Target, a DUF1579 domain-containing protein: MRNKSLDLLNPYIGKWKTEGLTMLGDIITGTDTYEWVDGGFFLKHQVDLMRGDKTIRSLEITHYDDMEEVFRSQSFDNEGCISISTLKIYDDIILIFADNERFKGNFKTNTIEGTWEQFDGKNWVQWMDIKLTRIYL

Starting minibinder, 79 residues: MKTASEIYHEPLLDMFGIAESEWERLAELSEDELVAVLAALAKRNVDPGDFSESELRGIARDLRRFLRRWVRRRRARRR

Folding the sequences together gives this model.
């Protein structure tokens, strides 16, 4: 049986224009696309971004871990890296924790705004701000 | 090896600036008391730290469940 917690991901479905800026001055541009894998158990998230002159491509799959009551994500990128994260959604807030990185995002109307922080060995430092704006059609 | 619950909740506690030395004390708080603690901590430790009360209550409920389970396991191992 499909867990009702997966319905929390429905507002994210669609294509989004992505804009951002890193603390090193790199400009982020591109798109993020979310869709259900047929059956509704897995969220597919396609990342198509530029960070400065660098192309960022990844496929991320998210599912709900019923036993642990948390979303789990696995991402596969264009440098051959596999990344794992966990996340939960509280109303309009999404919190994502990955190895040495964490994200807090706010869902407002047709935007998602958020900040990635990175652990530098001593402190968590803000390193990238992003804004996703829904693309209709 | 950490569970998915530990992988999520331990960094969440860290994001609020809650050291492991505080976990046992916090596990004994009511949901309302923990909401108040999280609200105060969010203003000081979470950037940008705007959470609604409903959001903080959801976080508090999750953290309280995690902390109580952690305390039970820790006490079982000490026996």

The site lies mostly on the target's strands. Its hydrophobic middle includes Val70, Tyr90, Ile93, Leu95 and Phe97, with acidic Glu68, Glu69, Asp91 and Asp92 and basic Arg72, Lys88, Arg102 and Lys104 around it. The binder meets this surface mainly with helices 1 and 4. All structures and effects on binding described here are computed, not measured. Each variant is compared with the parent, the best design up to that point.

## Variant 1

Does Ile7→Val/Glu55→Met at least match the parent?

Result: No, predicted binding falls far short. In helix 4, Met55 keeps glutamate's packing on the target's Tyr90, Asp91 and Ile93. It removes a negative charge near Asp91 and Asp92, but also a hydrogen bond to the Asp92 backbone. In helix 1, Val7 adds a backbone hydrogen bond to the target's Thr86. The binder's Thr3 and Ser5 lose their hydrogen bonds to the target's Glu68, which may outweigh the gains.

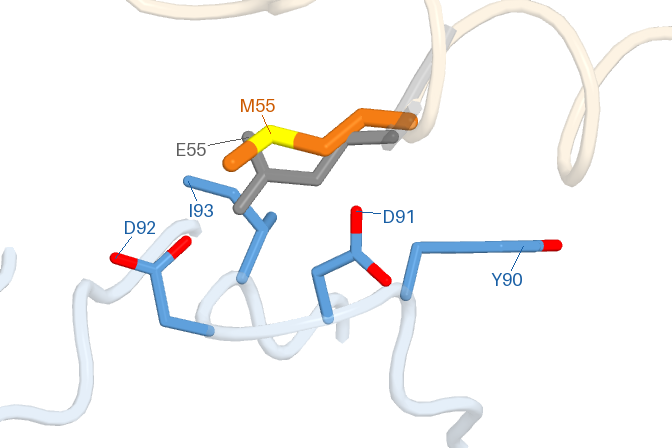
Glu55→Met beside the target's Tyr90, Asp91, Asp92 and Ile93, with the old side chain gray, the new one orange and target residues blue. The close-ups each come from a single predicted structure, whose polar contacts are dashed; the discussion ignores those that don't recur across predictions.

## Variant 2

Does Ala4→Tyr/Glu55→Ser sacrifice binding strength?

Result: Yes, predicted strength drops. Tyr4, in helix 1, keeps alanine's contacts with the target's Glu68 and Arg72 and adds a hydrogen bond to Arg72. The short Ser55 still touches the target's Tyr90 and Ile93 but misses Asp91 and Asp92. Thinner packing there may contribute, though the edits cannot be separated.

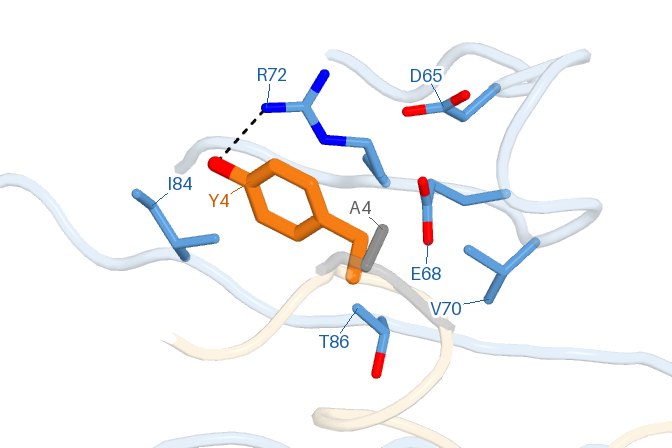
Ala4→Tyr with the target's Glu68, Val70, Arg72 and Thr86.

## Variant 3

If I introduce Tyr8→Gln/Asp14→Pro, does binding go down?

Result: Yes, it is predicted to drop steeply. The binder's Tyr8 lies against the target's Val70, Thr86, Leu87, Lys88, Leu95 and Phe97 and hydrogen-bonds to Tyr90. Gln8 finds other hydrogen bonds but offers no ring to this largely nonpolar surface. Pro14 gives up aspartate's salt bridge to the target's Arg102 and hydrogen bond to Trp124, and may also distort helix 1.

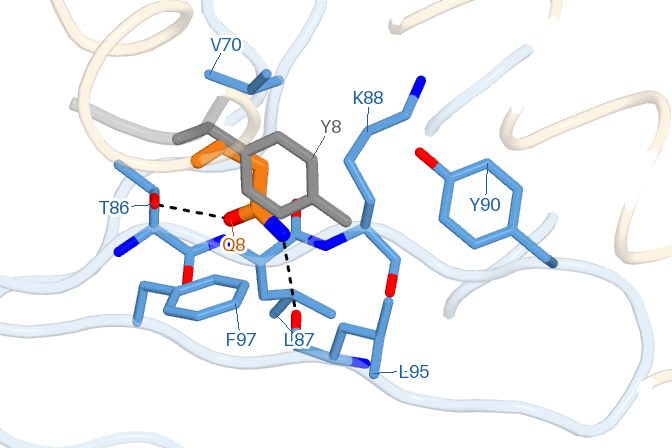
Tyr8→Gln among the target's Val70, Thr86, Leu87, Lys88, Leu95 and Phe97.

## Variant 4

Would Tyr8→His/Ile59→Leu disrupt binding?

Result: Yes, predicted binding suffers severely. The complex cannot be modelled with confidence, so the new contacts are unknown. Histidine is smaller and more polar than tyrosine, and leucine reshapes a helix 4 side chain that rests on the target's Tyr90. Either could be responsible.

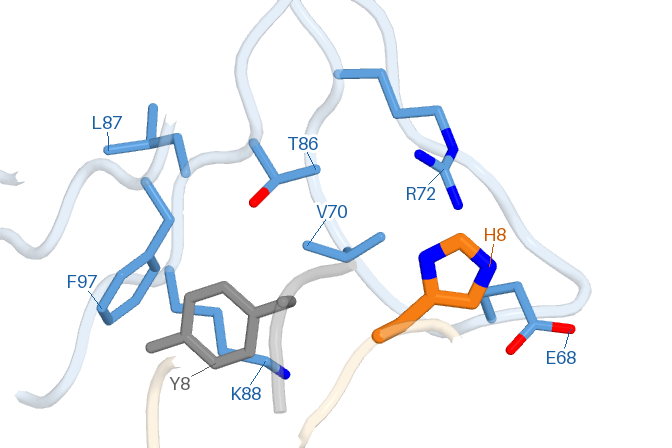
Tyr8→His with the target's Val70, Thr86, Lys88 and Phe97.

## Variant 5

How is binding affected by Ser5→Asn/Phe51→Trp?

Result: Negatively, according to the prediction. Asn5, in helix 1, adds a further hydrogen bond to the target's Glu68. Trp51, in a binder loop, keeps phenylalanine's packing on the target's Ile93 and Lys104 and also reaches Leu95. These apparent gains do not explain the decline.

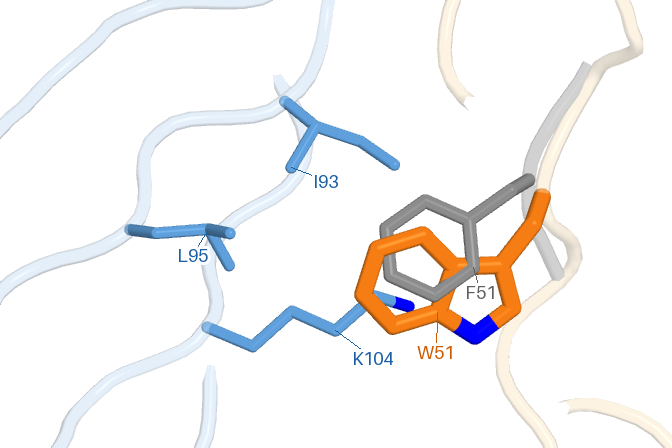
Phe51→Trp beside the target's Ile93, Leu95 and Lys104.

## Variant 6

What change in predicted affinity follows Thr3→Asp/Glu55→Tyr?

Result: Predicted affinity falls sharply. Near the binder's N terminus, Thr3 hydrogen-bonds to the target's Glu68. Asp3 puts a like charge there instead, and the binder's Ser5 lets go of Glu68 too, suggesting repulsion. Tyr55 lies on the target's Tyr90, Ile93 and Lys104, leaving Asp91 and Asp92.

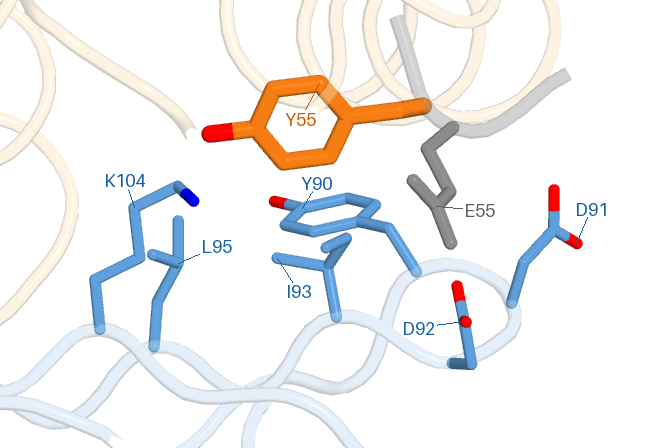
Glu55→Tyr with the target's Tyr90, Asp91, Ile93 and Lys104.

## Variant 7

Is Gly58→Glu/Asp62→Ala at least as good as the parent?

Result: No, it is predicted to be much weaker. In helix 4, Asp62 forms a salt bridge with the target's Lys88 and a hydrogen bond with Tyr90, and alanine can make neither. Glu58 presses on Tyr90, which glycine only grazes, but this probably cannot replace the lost polar pairings.

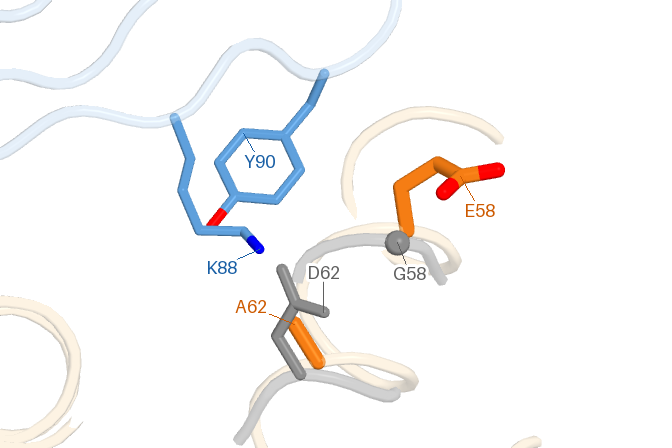
Asp62→Ala and Gly58→Glu beside the target's Lys88 and Tyr90.

## Variant 8

Does Tyr8→Thr/Met15→Glu cost binding strength?

Result: Yes, a great deal in the model. Thr8 hydrogen-bonds to the target's Thr86 but no longer reaches Leu87, Tyr90 or Leu95. In helix 1, Glu15 exchanges methionine's packing on the target's Leu95, Phe97 and Arg102 for a salt bridge with Lys104. Both edits uncover the hydrophobic middle, the likely cause.

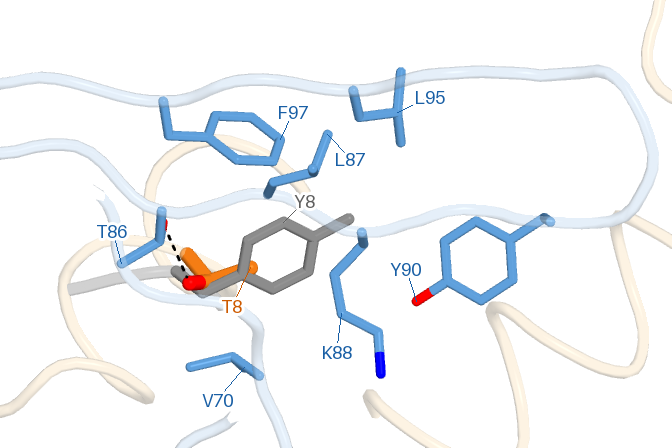
Tyr8→Thr with the target's Val70, Thr86, Lys88, Leu95 and Phe97.

## Variant 9

With Tyr8→His/Phe51→Ile, does binding go down?

Result: Yes, predicted binding drops. His8 makes no lasting contact with the target, while Ile51 keeps the target's Ile93 but loses Lys104. The binder's Ala4 also leaves the target's Arg72. Both histidine variants fare poorly, suggesting that this polar ring cannot hold helix 1 in place.

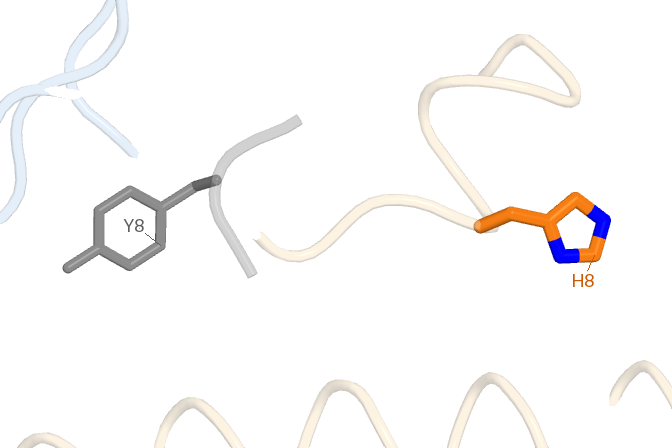
Tyr8→His, with the old binder laid onto the new pose and no target residue close enough to draw.

## Variant 10

Would Tyr8→Phe/Asp47→Pro disrupt binding?

Result: No, it enhances predicted binding, and this variant becomes the parent. Phe8 keeps all of tyrosine's packing and gives up the hydrogen bond to the target's Tyr90, so the ring appears to matter more than the hydroxyl. In a binder loop, Pro47 settles against the target's Glu117, which aspartate only brushes. Removing an acid near that glutamate or stiffening the loop could also help.

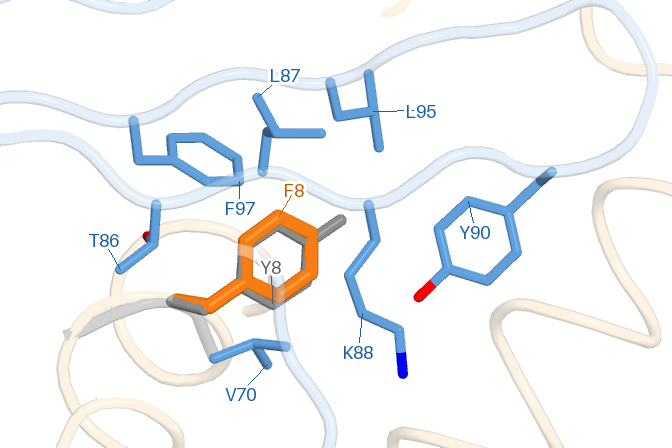
Tyr8→Phe among the target's Val70, Thr86, Leu87, Lys88, Tyr90, Leu95 and Phe97.

## Variant 11

How does binding respond to Glu55→Arg/Ile59→Phe?

Result: Negatively, in the model. Arg55 forms a salt bridge with the target's Asp92 but stops packing on Tyr90 and Asp91. Phe59 spreads from the target's Tyr90 onto Ile93 and Leu95, while the binder's Phe51 loses the target's Lys104. Complementary charge and added bulk may come at the expense of fit.

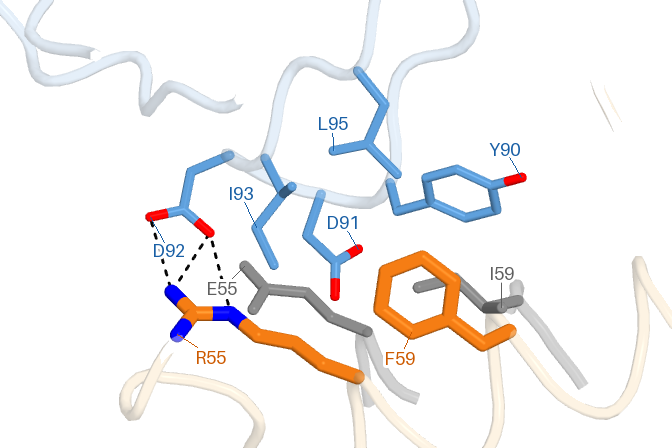
Glu55→Arg and Ile59→Phe with the target's Tyr90, Asp92, Ile93 and Leu95.

## Variant 12

What happens to predicted affinity with Ile7→Val/Glu55→Lys?

Result: Predicted affinity falls. Val7 touches the target's Thr86 as isoleucine does. Like arginine, Lys55 pairs with the target's Asp92 and keeps Ile93 while abandoning Tyr90 and Asp91. The repeated pattern suggests that this salt bridge is a poor trade for the packing.

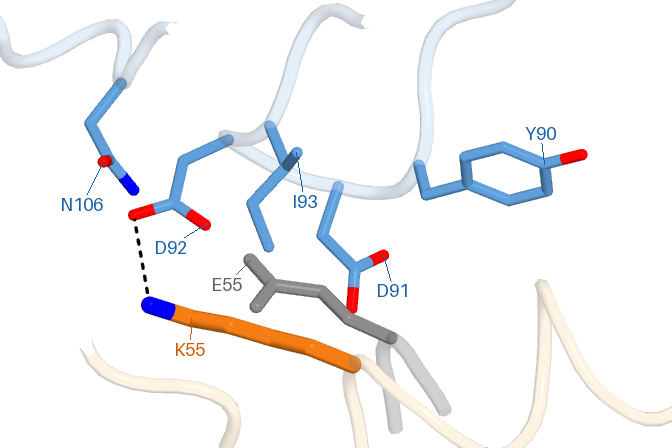
Glu55→Lys beside the target's Tyr90, Asp91, Asp92 and Ile93.

## Variant 13

Does Leu12→Phe/Met15→Phe measure up to the parent?

Result: No, predicted binding falls well short. Phe12 extends leucine's contact with the target's Phe97 to Lys88, Tyr90 and Leu95, and Phe15 adds a backbone hydrogen bond to the target's Arg102. However, the binder's Thr3 and Ser5 lose their hydrogen bonds to the target's Glu68. The added rings may shift helix 1 enough to loosen its N-terminal end.

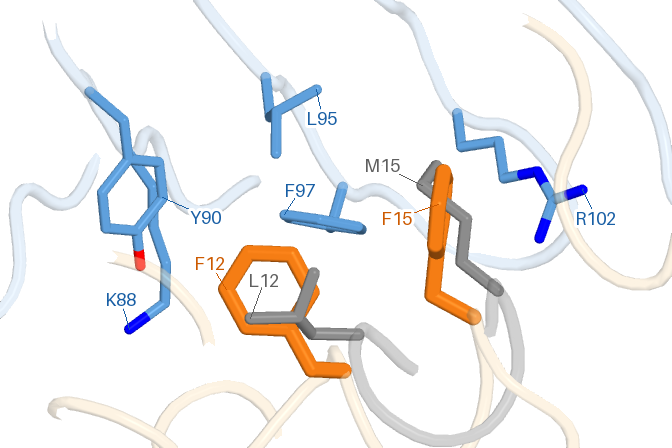
Leu12→Phe and Met15→Phe with the target's Lys88, Tyr90, Leu95, Phe97 and Arg102.

## Variant 14

Does Phe8→Tyr/Ile59→Met sacrifice binding strength?

Result: Yes, some predicted strength is lost. Tyr8 restores the hydrogen bond to the target's Tyr90, and Met59 touches the target's Leu95 as well as Tyr90. The contacts offer no clear cause. The outcome fits a preference for phenylalanine at position 8, but methionine could equally be responsible.

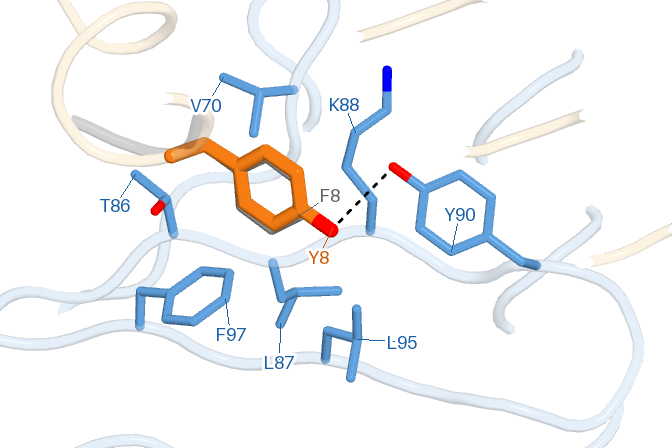
Phe8→Tyr among the target's Val70, Thr86, Lys88, Tyr90, Leu95 and Phe97.

## Variant 15

If I introduce Ile59→Thr/Asp62→Thr, does binding go down?

Result: Yes, predicted binding drops heavily, and no reliable pose emerges. In the parent, both residues rest on the target's Tyr90, and Asp62 also pairs with Lys88. Threonine is less hydrophobic than isoleucine and lacks aspartate's charge, so helix 4 plausibly loses both kinds of hold.

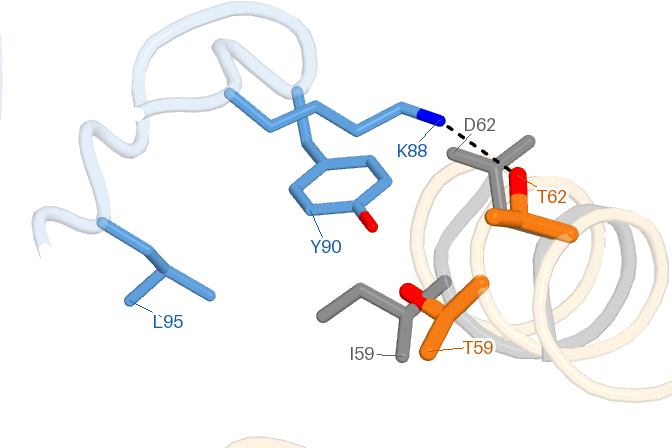
Ile59→Thr and Asp62→Thr with the target's Lys88, Tyr90 and Leu95.

## Variant 16

Would Pro11→Gly/Glu55→Val disrupt binding?

Result: No, predicted binding improves, making this the new parent. Val55 keeps the packing on the target's Tyr90, Asp91 and Ile93 with no negative charge near the aspartates. Methionine does that too in variant 1, so valine's compact shape or the accompanying edits may explain the difference. Gly11 nearly loses proline's contact with the target's Phe97, but may let helix 1 relax. The binder's Phe8 now reaches the target's Tyr90, and its Val46 reaches the target's Lys104.

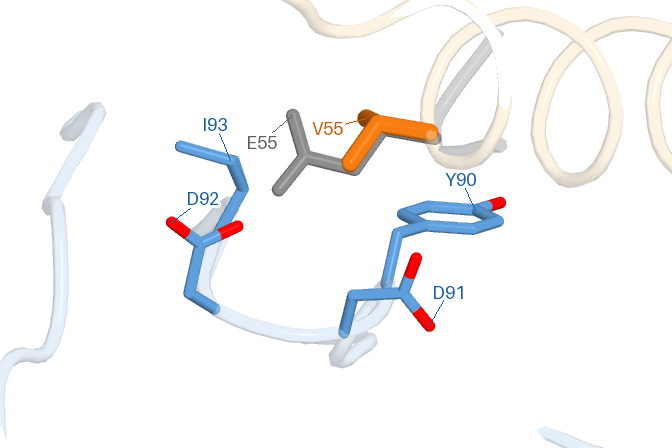
Glu55→Val beside the target's Tyr90, Asp91, Asp92 and Ile93.

## Variant 17

How is binding affected by Gly11→Ala/Val46→Ile?

Result: Hardly at all in the prediction, so the parent stays. Ala11 regains packing on the target's Phe97, and Ile46, in a binder loop, touches the target's Lys104 as valine does. The binder's Phe8 slips off the target's Tyr90. These small changes may simply cancel.

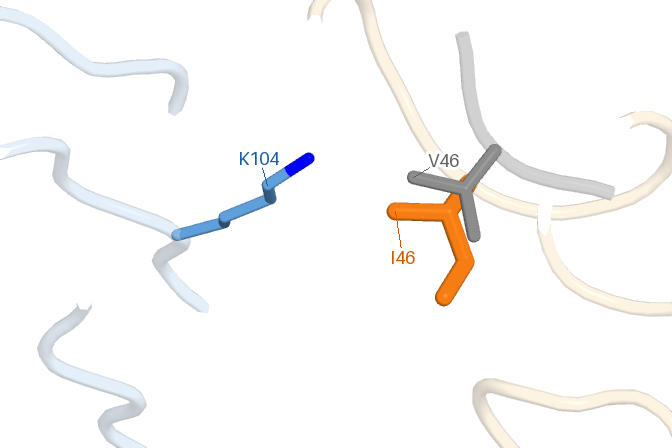
Val46→Ile beside the target's Lys104.

## Variant 18

How does predicted affinity change with Gly11→Asp/Arg65→Tyr?

Result: Predicted affinity holds about steady, and the parent is kept. Asp11 lies against the target's Phe97. In helix 4, Tyr65 gives up arginine's salt bridge to the target's Glu69 and finds no stable partner. Unless the edits offset each other, that bridge contributes little and position 11 tolerates a charge.

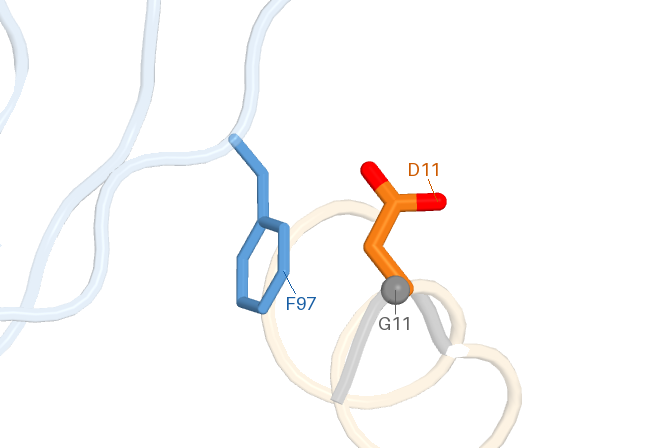
Gly11→Asp beside the target's Phe97.

## Variant 19

Is His9→Lys/Met15→Val at least as good as the parent?

Result: No, predicted binding falls short. In helix 1, His9 only skims the target's Val70 and Lys88, and Lys9 has no steady partner. Val15 keeps the target's Phe97 and Arg102 but misses Leu95, and the binder's Ile7 leaves the target's Thr86. Methionine's longer reach probably suits this surface better.

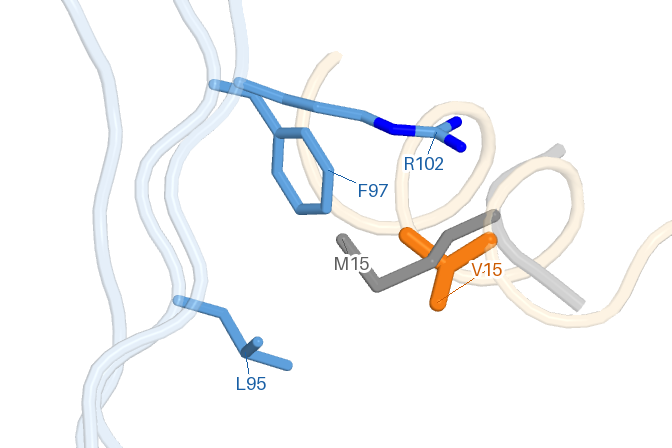
Met15→Val with the target's Leu95, Phe97 and Arg102.

## The resulting design

The best design is variant 16, which carries Tyr8→Phe/Pro11→Gly/Asp47→Pro/Glu55→Val. It is predicted to bind better than the starting design, with a confidently modelled interface. Its edits arrive in pairs, so none can claim the gain alone.

Final sequence: MKTASEIFHEGLLDMFGIAESEWERLAELSEDELVAVLAALAKRNVPPGDFSESVLRGIARDLRRFLRRWVRRRRARRR

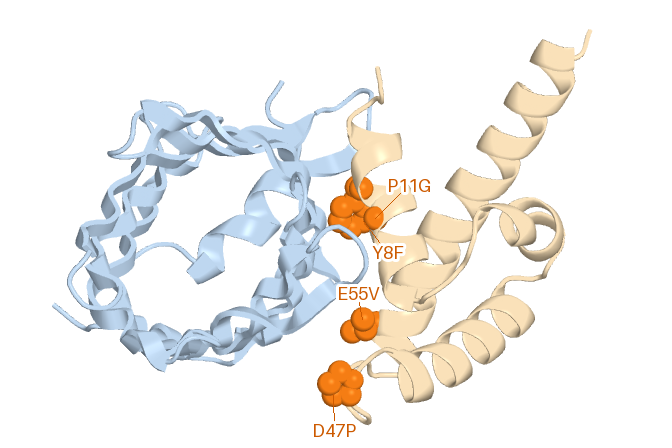
The whole final complex, with the target pale blue, the binder pale orange and side chains that differ from the start as orange spheres.

## What the target wants

The predictions favor well-fitted nonpolar side chains over the target's hydrophobic middle. Binder position 8 makes the broadest contact and does best with phenylalanine, flanked by Leu12 and Met15 on the target's Phe97. Around the target's Tyr90 and Ile93, the favored set is Phe51, a compact, uncharged Val55, and Ile59.

At the edges, the predictions favor keeping the binder's Thr3 and Ser5 against the target's Glu68, Asp14 against Arg102 and Trp124, and Asp62 against Lys88 and Tyr90. Binder positions 11, 46 and 65 appear more forgiving.

They weigh against small or polar residues at binder position 8, an acid at 3, a positive charge at 55, and extra aromatic bulk at 12, 15, 51 or 59. Added hydrogen bonds and salt bridges often accompany weaker predicted binding here, so a new contact looks worthwhile only if the existing fit survives.